# Designing an antibody Fv against a DUF1737 protein

The most distinctive residue at this site is the target's N-terminal methionine, which the starting model tucks between the antibody's heavy and light chains. The target is a bacterial DUF1737 domain-containing protein.

Target sequence: MADAPLTYRLLTGPDDHAFCQRVSDAIAEGYVLYGSPSVTSNGGQVIAAQAVVLPGFNATVGSESAQ

Starting Fv: VH: QVQLVQSGAEVKKPGSSVKVSCKASGGDFRKAFISWVRQAPGQGLEYLGWIRVIIDFTKYNEKFKGRVTITADKSTSTAYMELSSLRSEDTAVYYCARNDIKDSDTEKSELYWGQGTMVTVSS VL: DVVMTQSPLSLPVTLGQPASISCRSSQSLYTEDRGTELYWFQQRPGQSPRRLIYKVSNRASGVPDRFSGSGSGTDFTLKISRVEAEDVGVYYCMQFKKFPATFGQGTKLEIK

The two are predicted to dock like this:
């Protein structure tokens, strides 16, 4: 039909409401958060990142749930 | 060359279940993203749900909640769609459609269709 | 669900003439990370559907260049520059921004 949803996505953007909404939308689509969010600066602009994965992604994550 | 061959036509009574198979050949079935779509006679297309084979993750159209089950068997390269509690309005041709995970956003995605399976529900 | 509305629903066309099919969605189909999730399908009589256009304007493999897609947001168009006899069938737009995927009603293209 369309392209397969990616199993892993790294969502990035400015640290604003629109970015939070994009992460929230991914959760509503069935993604779960993978790891802590990260931030970086590019000459005064803050860029946030949050990885999300589809459940069943156990090649690197599912065997180490406490890590 | 990916090919999808579906199981044959079925005639069912209301209240029963049907399980349609979709056997894939070619490509790497673990990479498959398989959608199920139906088309009532003379009508348009309606989406049932999908499966990501490698992670065994499914998503179902809420319209069919509790009646549709989509599975895949990696050992036989076969996907299945089961529809329970059949009604006359479930009479349709059921299609499986497959595309695979792309290596990049610019890579063209190929979409393969099964030949369709007619399911007739009549009393 | 996202509602997809096609027009016209019936499209008689003279061979060699252009054809245009409109598709409108009840909400924007733009996504920041996946682009605009609008697709066009062709179903010839007695056959399975075939994808023509993915993500608004990209022709699928094997689709002749007389087919083109355009649009943005909620407004989309499929065009056939010169209709041929093999183009007879029903055309559907589809969105994949929000699950479940939903289709337009279909546009039946006929040669008059």
């Amino acid at each position: 039909m369309a392209d397969a949803p990616l199993t892993y996505r790294l969502l990035t953007g400015p640290d604003d409401h629109a970015f939070c909404q994009r992460v929230s939308d991914a959760i509503a689509e069935g993604y779960v958060l993978y790891g802590s969010p990260s931030v970086t600066s590019n000459g005064g602009q803050v860029i946030a990142a949050q990885a999300v994965v589809l459940p069943g992604f156990n090649a690197t994550v599912g065997s180490e749930s406490a890590q | 060359q990916v090919q999808l061959v579906q199981s044959g036509a079925e005639v069912k009574k209301p209240g029963s279940s049907v399980k349609v198979s979709c056997k894939a050949s070619g490509g790497d079935f673990r990479k498959a993203f398989i959608s199920w779509v139906r088309q009532a006679p003379g009508q348009g297309l309606e989406y049932l749900g999908w499966i990501r084979v490698i992670i065994d993750f499914t998503k179902y159209n809420e319209k069919f909640k509790g009646r549709v089950t989509i599975t895949a068997d990696k050992s036989t390269s076969t996907a299945y769609m089961e529809l329970s509690s059949l009604r006359s309005e479930d009479t349709a041709v059921y299609y499986c459609a497959r595309n695979d995970i792309k290596d990049s956003d610019t890579e063209k995605s190929e979409l393969y269709w099964g030949q369709g399976t007619m399911v007739t529900v009549s009393s | 669900d996202v509602v997809m509305t096609q027009s016209p629903l019936s499209l008689p066309v003279t061979l060699g003439q252009p054809a245009s099919i409109s598709c409108r969605s009840s909400q924007s189909l733009y996504t920041e990370d996946r682009g605009t999730e609008l697709y066009w399908f062709q179903q010839r009589p007695g056959q399975s559907p075939r994808r023509l256009i993915y993500k608004v304007s990209n022709r699928a493999s094997g689709v002749p260049d007389r087919f083109s897609g355009s649009g943005s947001g909620t407004d989309f168009t499929l065009k056939i520059s010169r209709v041929e006899a093999e183009d007879v069938g029903v055309y559907y737009c589809m969105q994949f921004k929000k699950f479940p995927a939903t289709f337009g009603q279909g546009t039946k293209l006929e040669i008059k």

All structures and outcomes here are computed, and none has been confirmed by experiment. Numbering runs sequentially along each chain, without an antibody scheme. Each round is compared with the baseline, the best design so far.

## Round 1

With heavy-chain L111V in place, predicted binding is about the same as for the baseline. The CDR-H3 leucine rests against target M1, which the shorter valine only grazes. Heavy-chain A97 picks up contact with that methionine, perhaps compensating. Leucine stays.

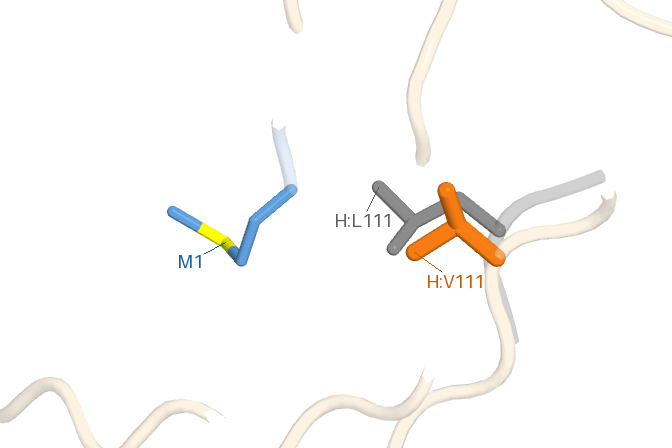
Heavy-chain L111V beside target M1, with the old side chain gray, the new one orange and the target blue. In every panel, a dashed line is a polar contact in that particular model; the description keeps to bonds found in a majority of the models.

## Round 2

Heavy-chain R52F/I55L makes for a worse predicted binder. In the baseline's CDR-H2, arginine hydrogen-bonds to target T7 and the P5 backbone, while isoleucine lies against target L54 and G56. Phenylalanine cannot supply those bonds, but the variant has no reliable pose, so the cause is uncertain.

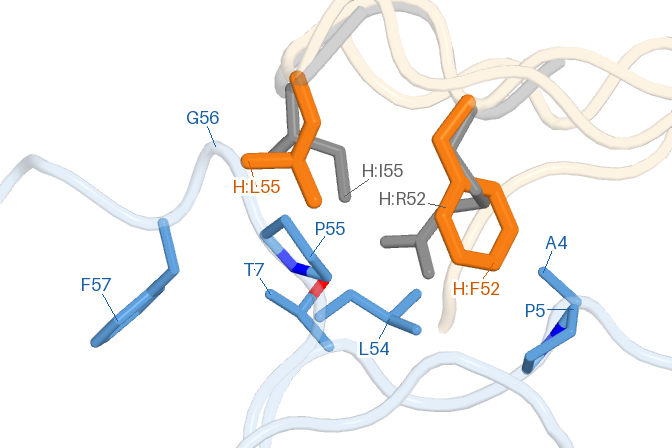
Heavy-chain R52F/I55L overlaid on the earlier pose, near target P5, T7 and L54.

## Round 3

For heavy-chain S104R, the computed binding verdict is neutral. Neither serine nor the longer, positively charged arginine keeps a steady hold on the target from this CDR-H3 position. The baseline stands.

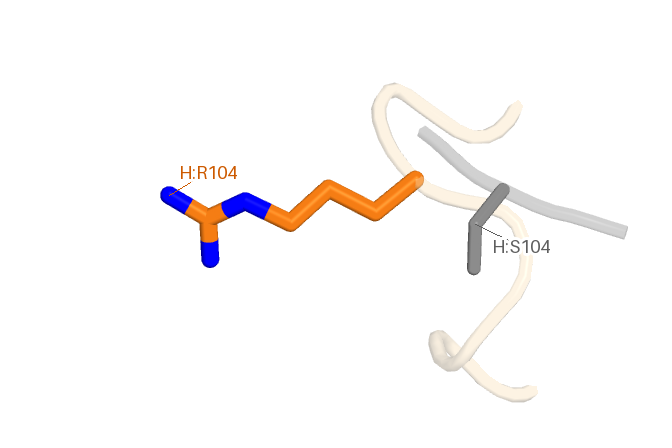
Heavy-chain S104R, with no target residue close enough to draw.

## Round 4

The heavy-chain I55L/L111D variant is predicted to perform better than the baseline, and both mutations carry forward. Leucine keeps the contacts with target L54 and G56 and adds T7. Aspartate trades packing against target M1 for a hydrogen bond to its backbone, plausible chemistry for an acid near a chain's amino terminus. Either mutation, or both, could be responsible.

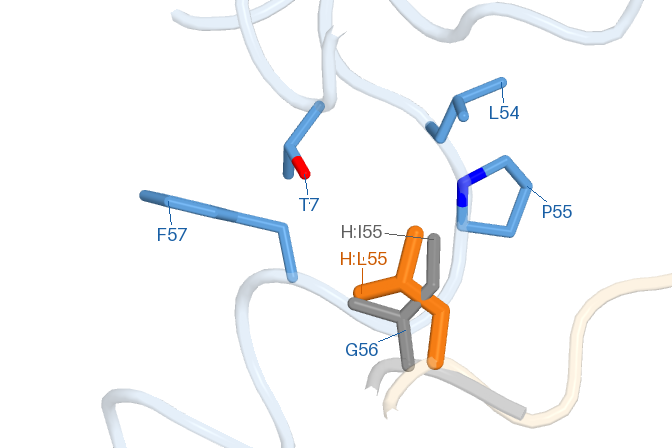
Heavy-chain I55L among target T7, L54 and G56.

## Round 5

With heavy-chain S35D/S109H and light-chain D33R, predicted binding worsens sharply. In the baseline, heavy-chain S35 touches target M1, heavy-chain S109 hydrogen-bonds to target D3, and light-chain D33 forms a salt bridge with target R9. Reversing that last charge could cause repulsion, but the variant cannot be placed reliably enough to assign blame.

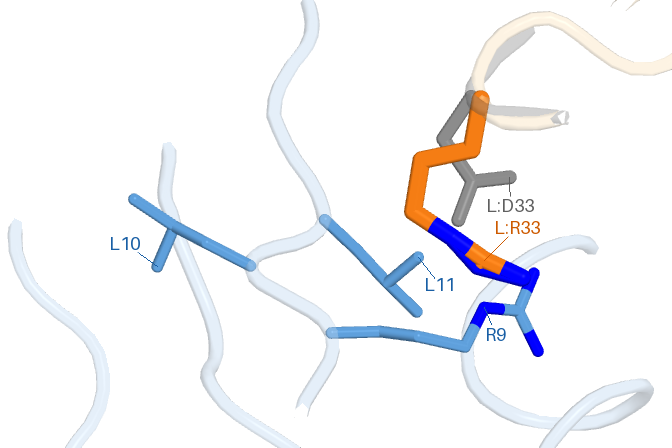
Light-chain D33R overlaid on the earlier pose, near target R9 and L11.

## Round 6

With heavy-chain F57Y in place, modelled binding roughly matches the baseline. Both rings lie against target L54 and P55, so the added hydroxyl appears to contribute little here. The baseline is unchanged.

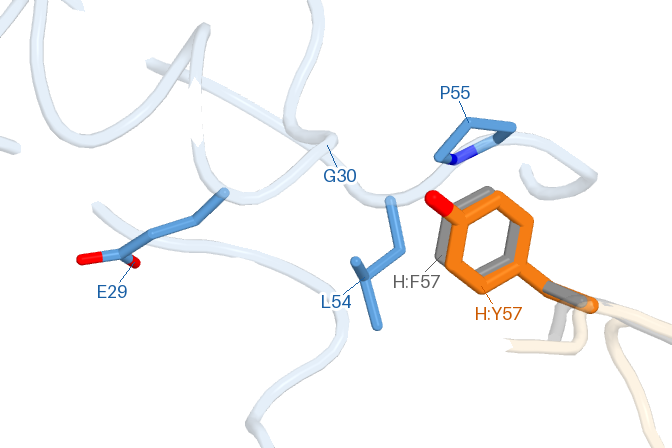
Heavy-chain F57Y beside target L54 and P55.

## Round 7

Light-chain D33Y makes for a worse binder in the prediction. This CDR-L1 position gives up its salt bridge with target R9 for packing against target L11, and light-chain Y39 loses its hydrogen bond to the target D3 backbone. The new ring contact apparently does not repay those losses.

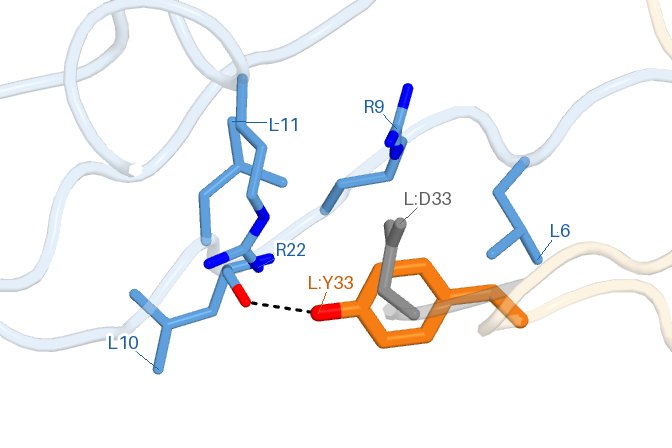
Light-chain D33Y near target R9, L11 and R22.

## Round 8

For heavy-chain F57Y with light-chain D33Y/P100T, the predicted verdict is favorable, and all three join the baseline. Light-chain Y33 again sacrifices the salt bridge, but now nestles among target R9, L11, D25, A26, E29 and Y31. It also hydrogen-bonds to target E29 and makes a backbone hydrogen bond with target R9.

Heavy-chain Y57 keeps the old ring's contacts, while light-chain position 100 has no lasting target contact before or after. Removing that proline may let CDR-L3 settle differently, since light-chain K98 and F99 now reach target E29. That remains an inference, because P100T is not tested alone.

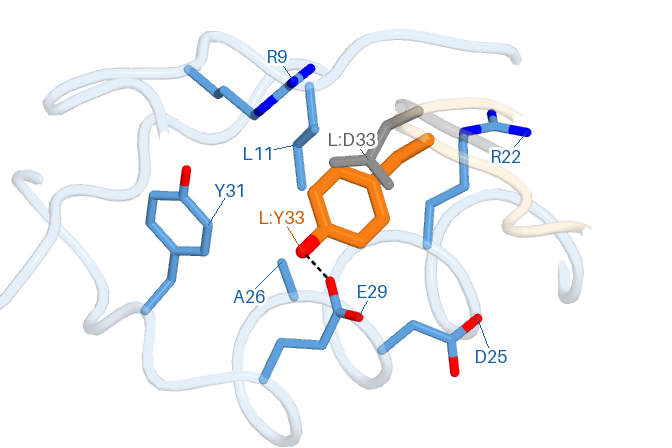
Light-chain D33Y in the new pose, among target R9, L11, E29 and Y31.

## Round 9

The heavy-chain F33V/L55D variant is predicted to perform far worse than the baseline. The CDR-H1 phenylalanine covers target D3, A4 and P5, and the leucine meets target T7, L54 and G56. Putting a charge against that largely nonpolar patch may be costly, though there is no trustworthy pose to confirm it.

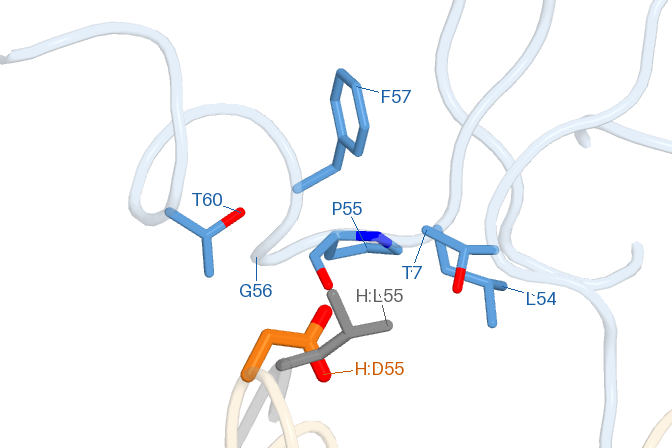
Heavy-chain L55D overlaid on the earlier pose, near target T7, L54 and G56.

## Round 10

With heavy-chain R52F/D100I, computed binding worsens. Phenylalanine replaces arginine's hydrogen bonds with packing against target A4, P5, T7 and L54, while heavy-chain W50 loses contact with target P5. The ring may be disturbing its neighbors. Isoleucine also loses aspartate's faint touch on target A4, so the cause is not isolated.

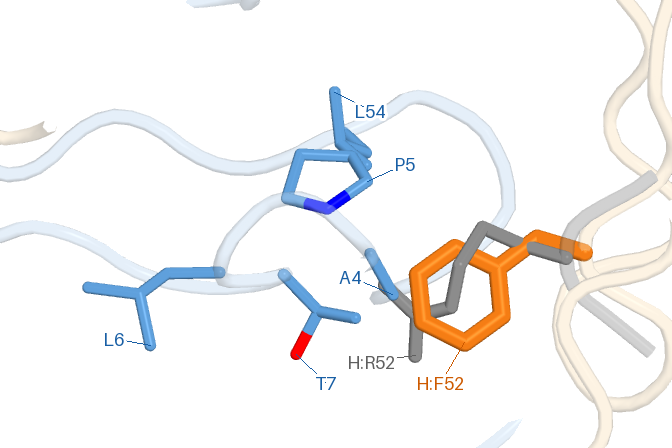
Heavy-chain R52F beside target A4, P5, T7 and L54.

## Round 11

With heavy-chain F33V/S35F and light-chain T31Y in place, expected binding is about level with the baseline. Valine lets go of target D3, the new phenylalanine reaches target A2 as well as M1, and tyrosine leans on target D25 and E29 where threonine only brushed E29. Hydrogen bonds to the target P5 and E29 backbones disappear, so gains and losses may cancel. None of the three is kept.

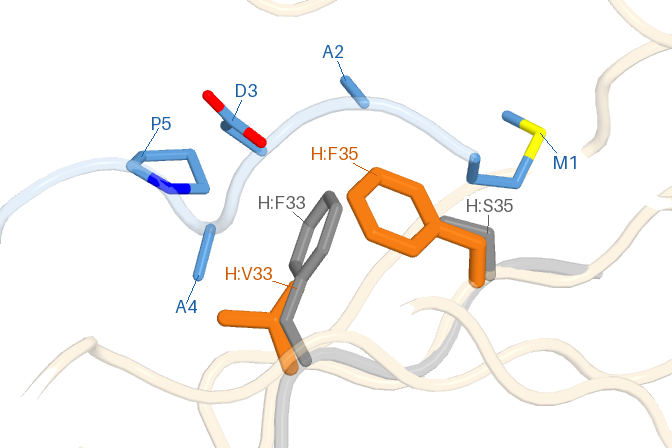
Heavy-chain F33V/S35F along target M1 through P5.

## Round 12

Heavy-chain R52Y/L55V makes for a poorer predicted binder. Tyrosine preserves the hydrogen bond to the target P5 backbone but only packs against T7, and the shorter valine no longer reaches target L54. Heavy-chain W50 again loses target P5, and light-chain K55 loses its salt bridge with target D3. Either mutation could contribute.

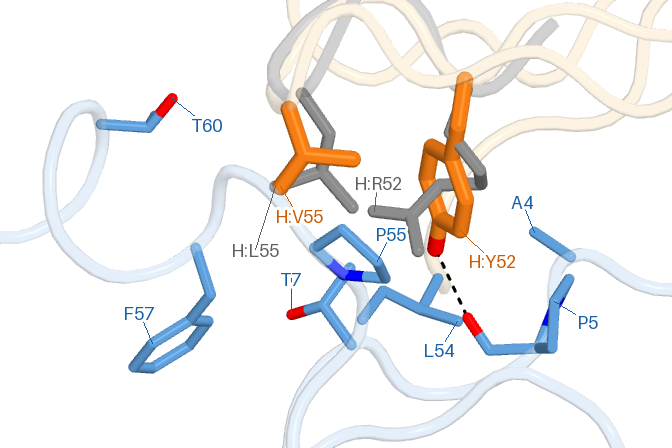
Heavy-chain R52Y/L55V near target P5, T7 and L54.

## Round 13

For heavy-chain S104R on the current baseline, the computed verdict is unfavorable. As in round 3, neither side chain steadily engages the target, so the contacts do not explain why it now hurts.

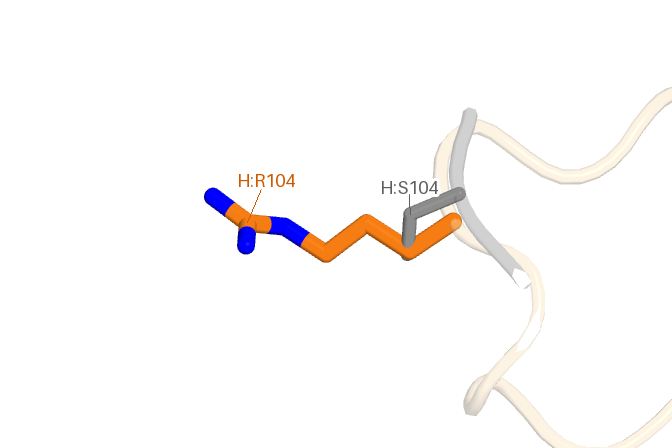
Heavy-chain S104R, with no target residue within drawing range.

## Round 14

The heavy-chain R30S/Y57F/N99S variant performs worse than the baseline in the model. Heavy-chain position 30 has no stable target contact either way. Phenylalanine keeps target P55 but loses L54, and the hydrogen bond from heavy-chain position 99 shifts from the target A4 backbone to that of A2. Light-chain contacts with target D3, A26 and E29 also drop away, suggesting a cost spread across the interface.

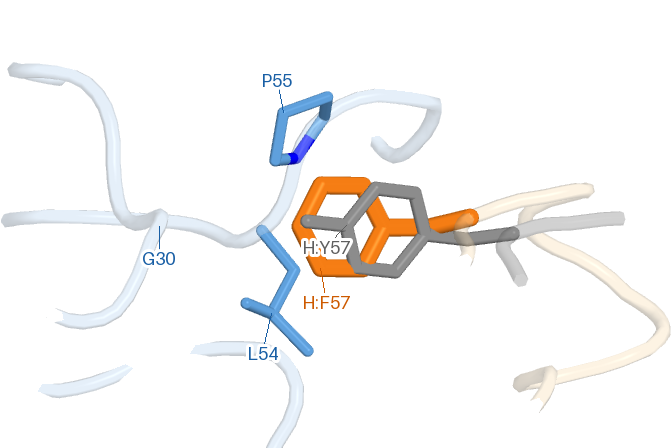
Heavy-chain Y57F near target G30, L54 and P55.

## Round 15

With heavy-chain R52I, predicted binding improves, and this becomes the baseline. Isoleucine gives up the hydrogen bonds to target P5 and T7 and packs against both instead. In CDR-H3, heavy-chain N99 gains a hydrogen bond to the target A2 backbone, heavy-chain I101 reaches target T7, and heavy-chain K102 forms a salt bridge with target D3. A compact, branched hydrophobe may fit here without disturbing its neighbors as the rings seem to.

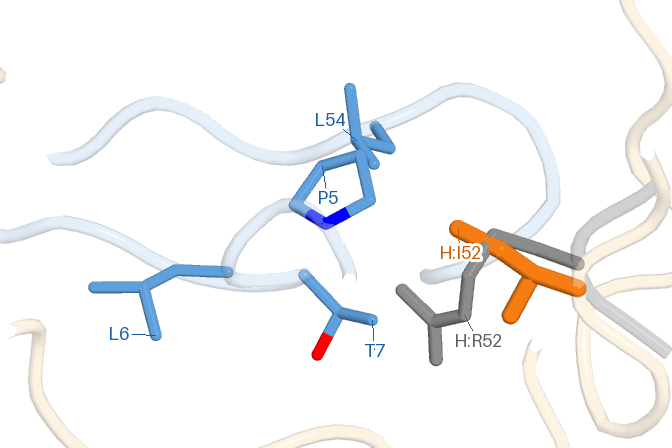
Heavy-chain R52I beside target P5 and T7.

## Round 16

With heavy-chain I52Y/Y57L in place, modelled binding is far weaker than for the baseline. Tyrosine adds packing against target A4 and L54 and a hydrogen bond to the P5 backbone, but heavy-chain L55 loses target L54 and G56. The new leucine also trades target P55 for G56. Crowding in CDR-H2, loss of the ring against target P55, or both could explain the drop.

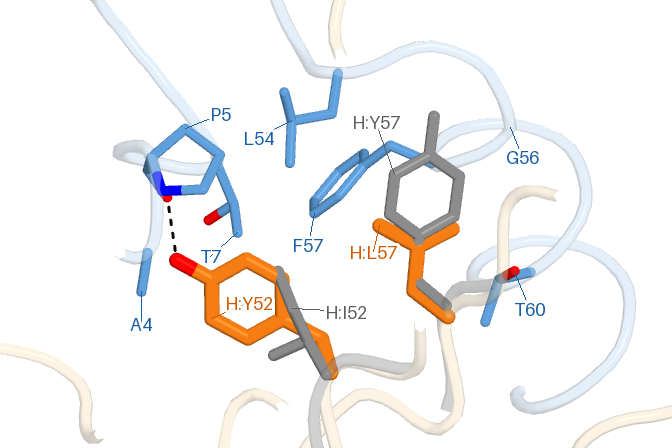
Heavy-chain I52Y/Y57L in the new pose, near target P5, T7, L54 and G56.

## Round 17

Heavy-chain S104I with light-chain Y39T/F96W makes for a worse predicted binder. Threonine loses both tyrosine's packing against target A2 and its hydrogen bond to the D3 backbone. Tryptophan keeps target A2 but loses P5, and isoleucine drops serine's glancing contact with target L6. A looser grip on the N-terminal segment is a plausible cause, though the mutations cannot be separated.

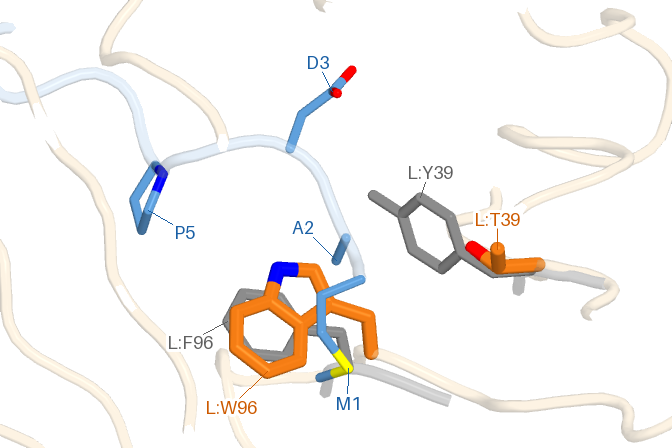
Light-chain Y39T/F96W around target M1, A2, D3 and P5.

## What this target wants

The best design overall comes from round 15 and carries heavy-chain R52I/I55L/F57Y/L111D with light-chain D33Y/P100T. It is predicted to bind far better than the start, with moderate confidence in the modelled interface.

Final Fv: VH: QVQLVQSGAEVKKPGSSVKVSCKASGGDFRKAFISWVRQAPGQGLEYLGWIIVILDYTKYNEKFKGRVTITADKSTSTAYMELSSLRSEDTAVYYCARNDIKDSDTEKSEDYWGQGTMVTVSS VL: DVVMTQSPLSLPVTLGQPASISCRSSQSLYTEYRGTELYWFQQRPGQSPRRLIYKVSNRASGVPDRFSGSGSGTDFTLKISRVEAEDVGVYYCMQFKKFTATFGQGTKLEIK

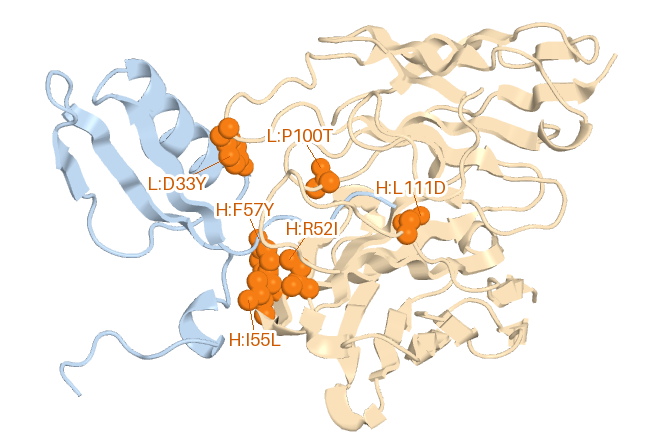
The final complex, with the target pale blue, the binder pale orange and the changed side chains as orange spheres.

The predictions favor enclosing target M1 in a mostly hydrophobic pocket, including heavy-chain V37 and W113 and light-chain F41 and M94, with heavy-chain D111 bonding to its backbone. Along target A2 through P5, they favor aromatic cover from heavy-chain F33 and W50 and light-chain Y39 and F96, supported by backbone hydrogen bonds and positive partners for target D3.

Against target P5, T7, L54 and P55, the preferred heavy-chain combination is aliphatic I52 and L55 with a ring at 57. Between target R9 and E29, light-chain Y33 is favored alongside light-chain P100T and heavy-chain F57Y, but not alone.

The predictions argue against aromatics at heavy-chain 52, an acid at heavy-chain 55, arginine at light-chain 33 and a small residue at light-chain 39, although each of those warnings comes from combined mutations.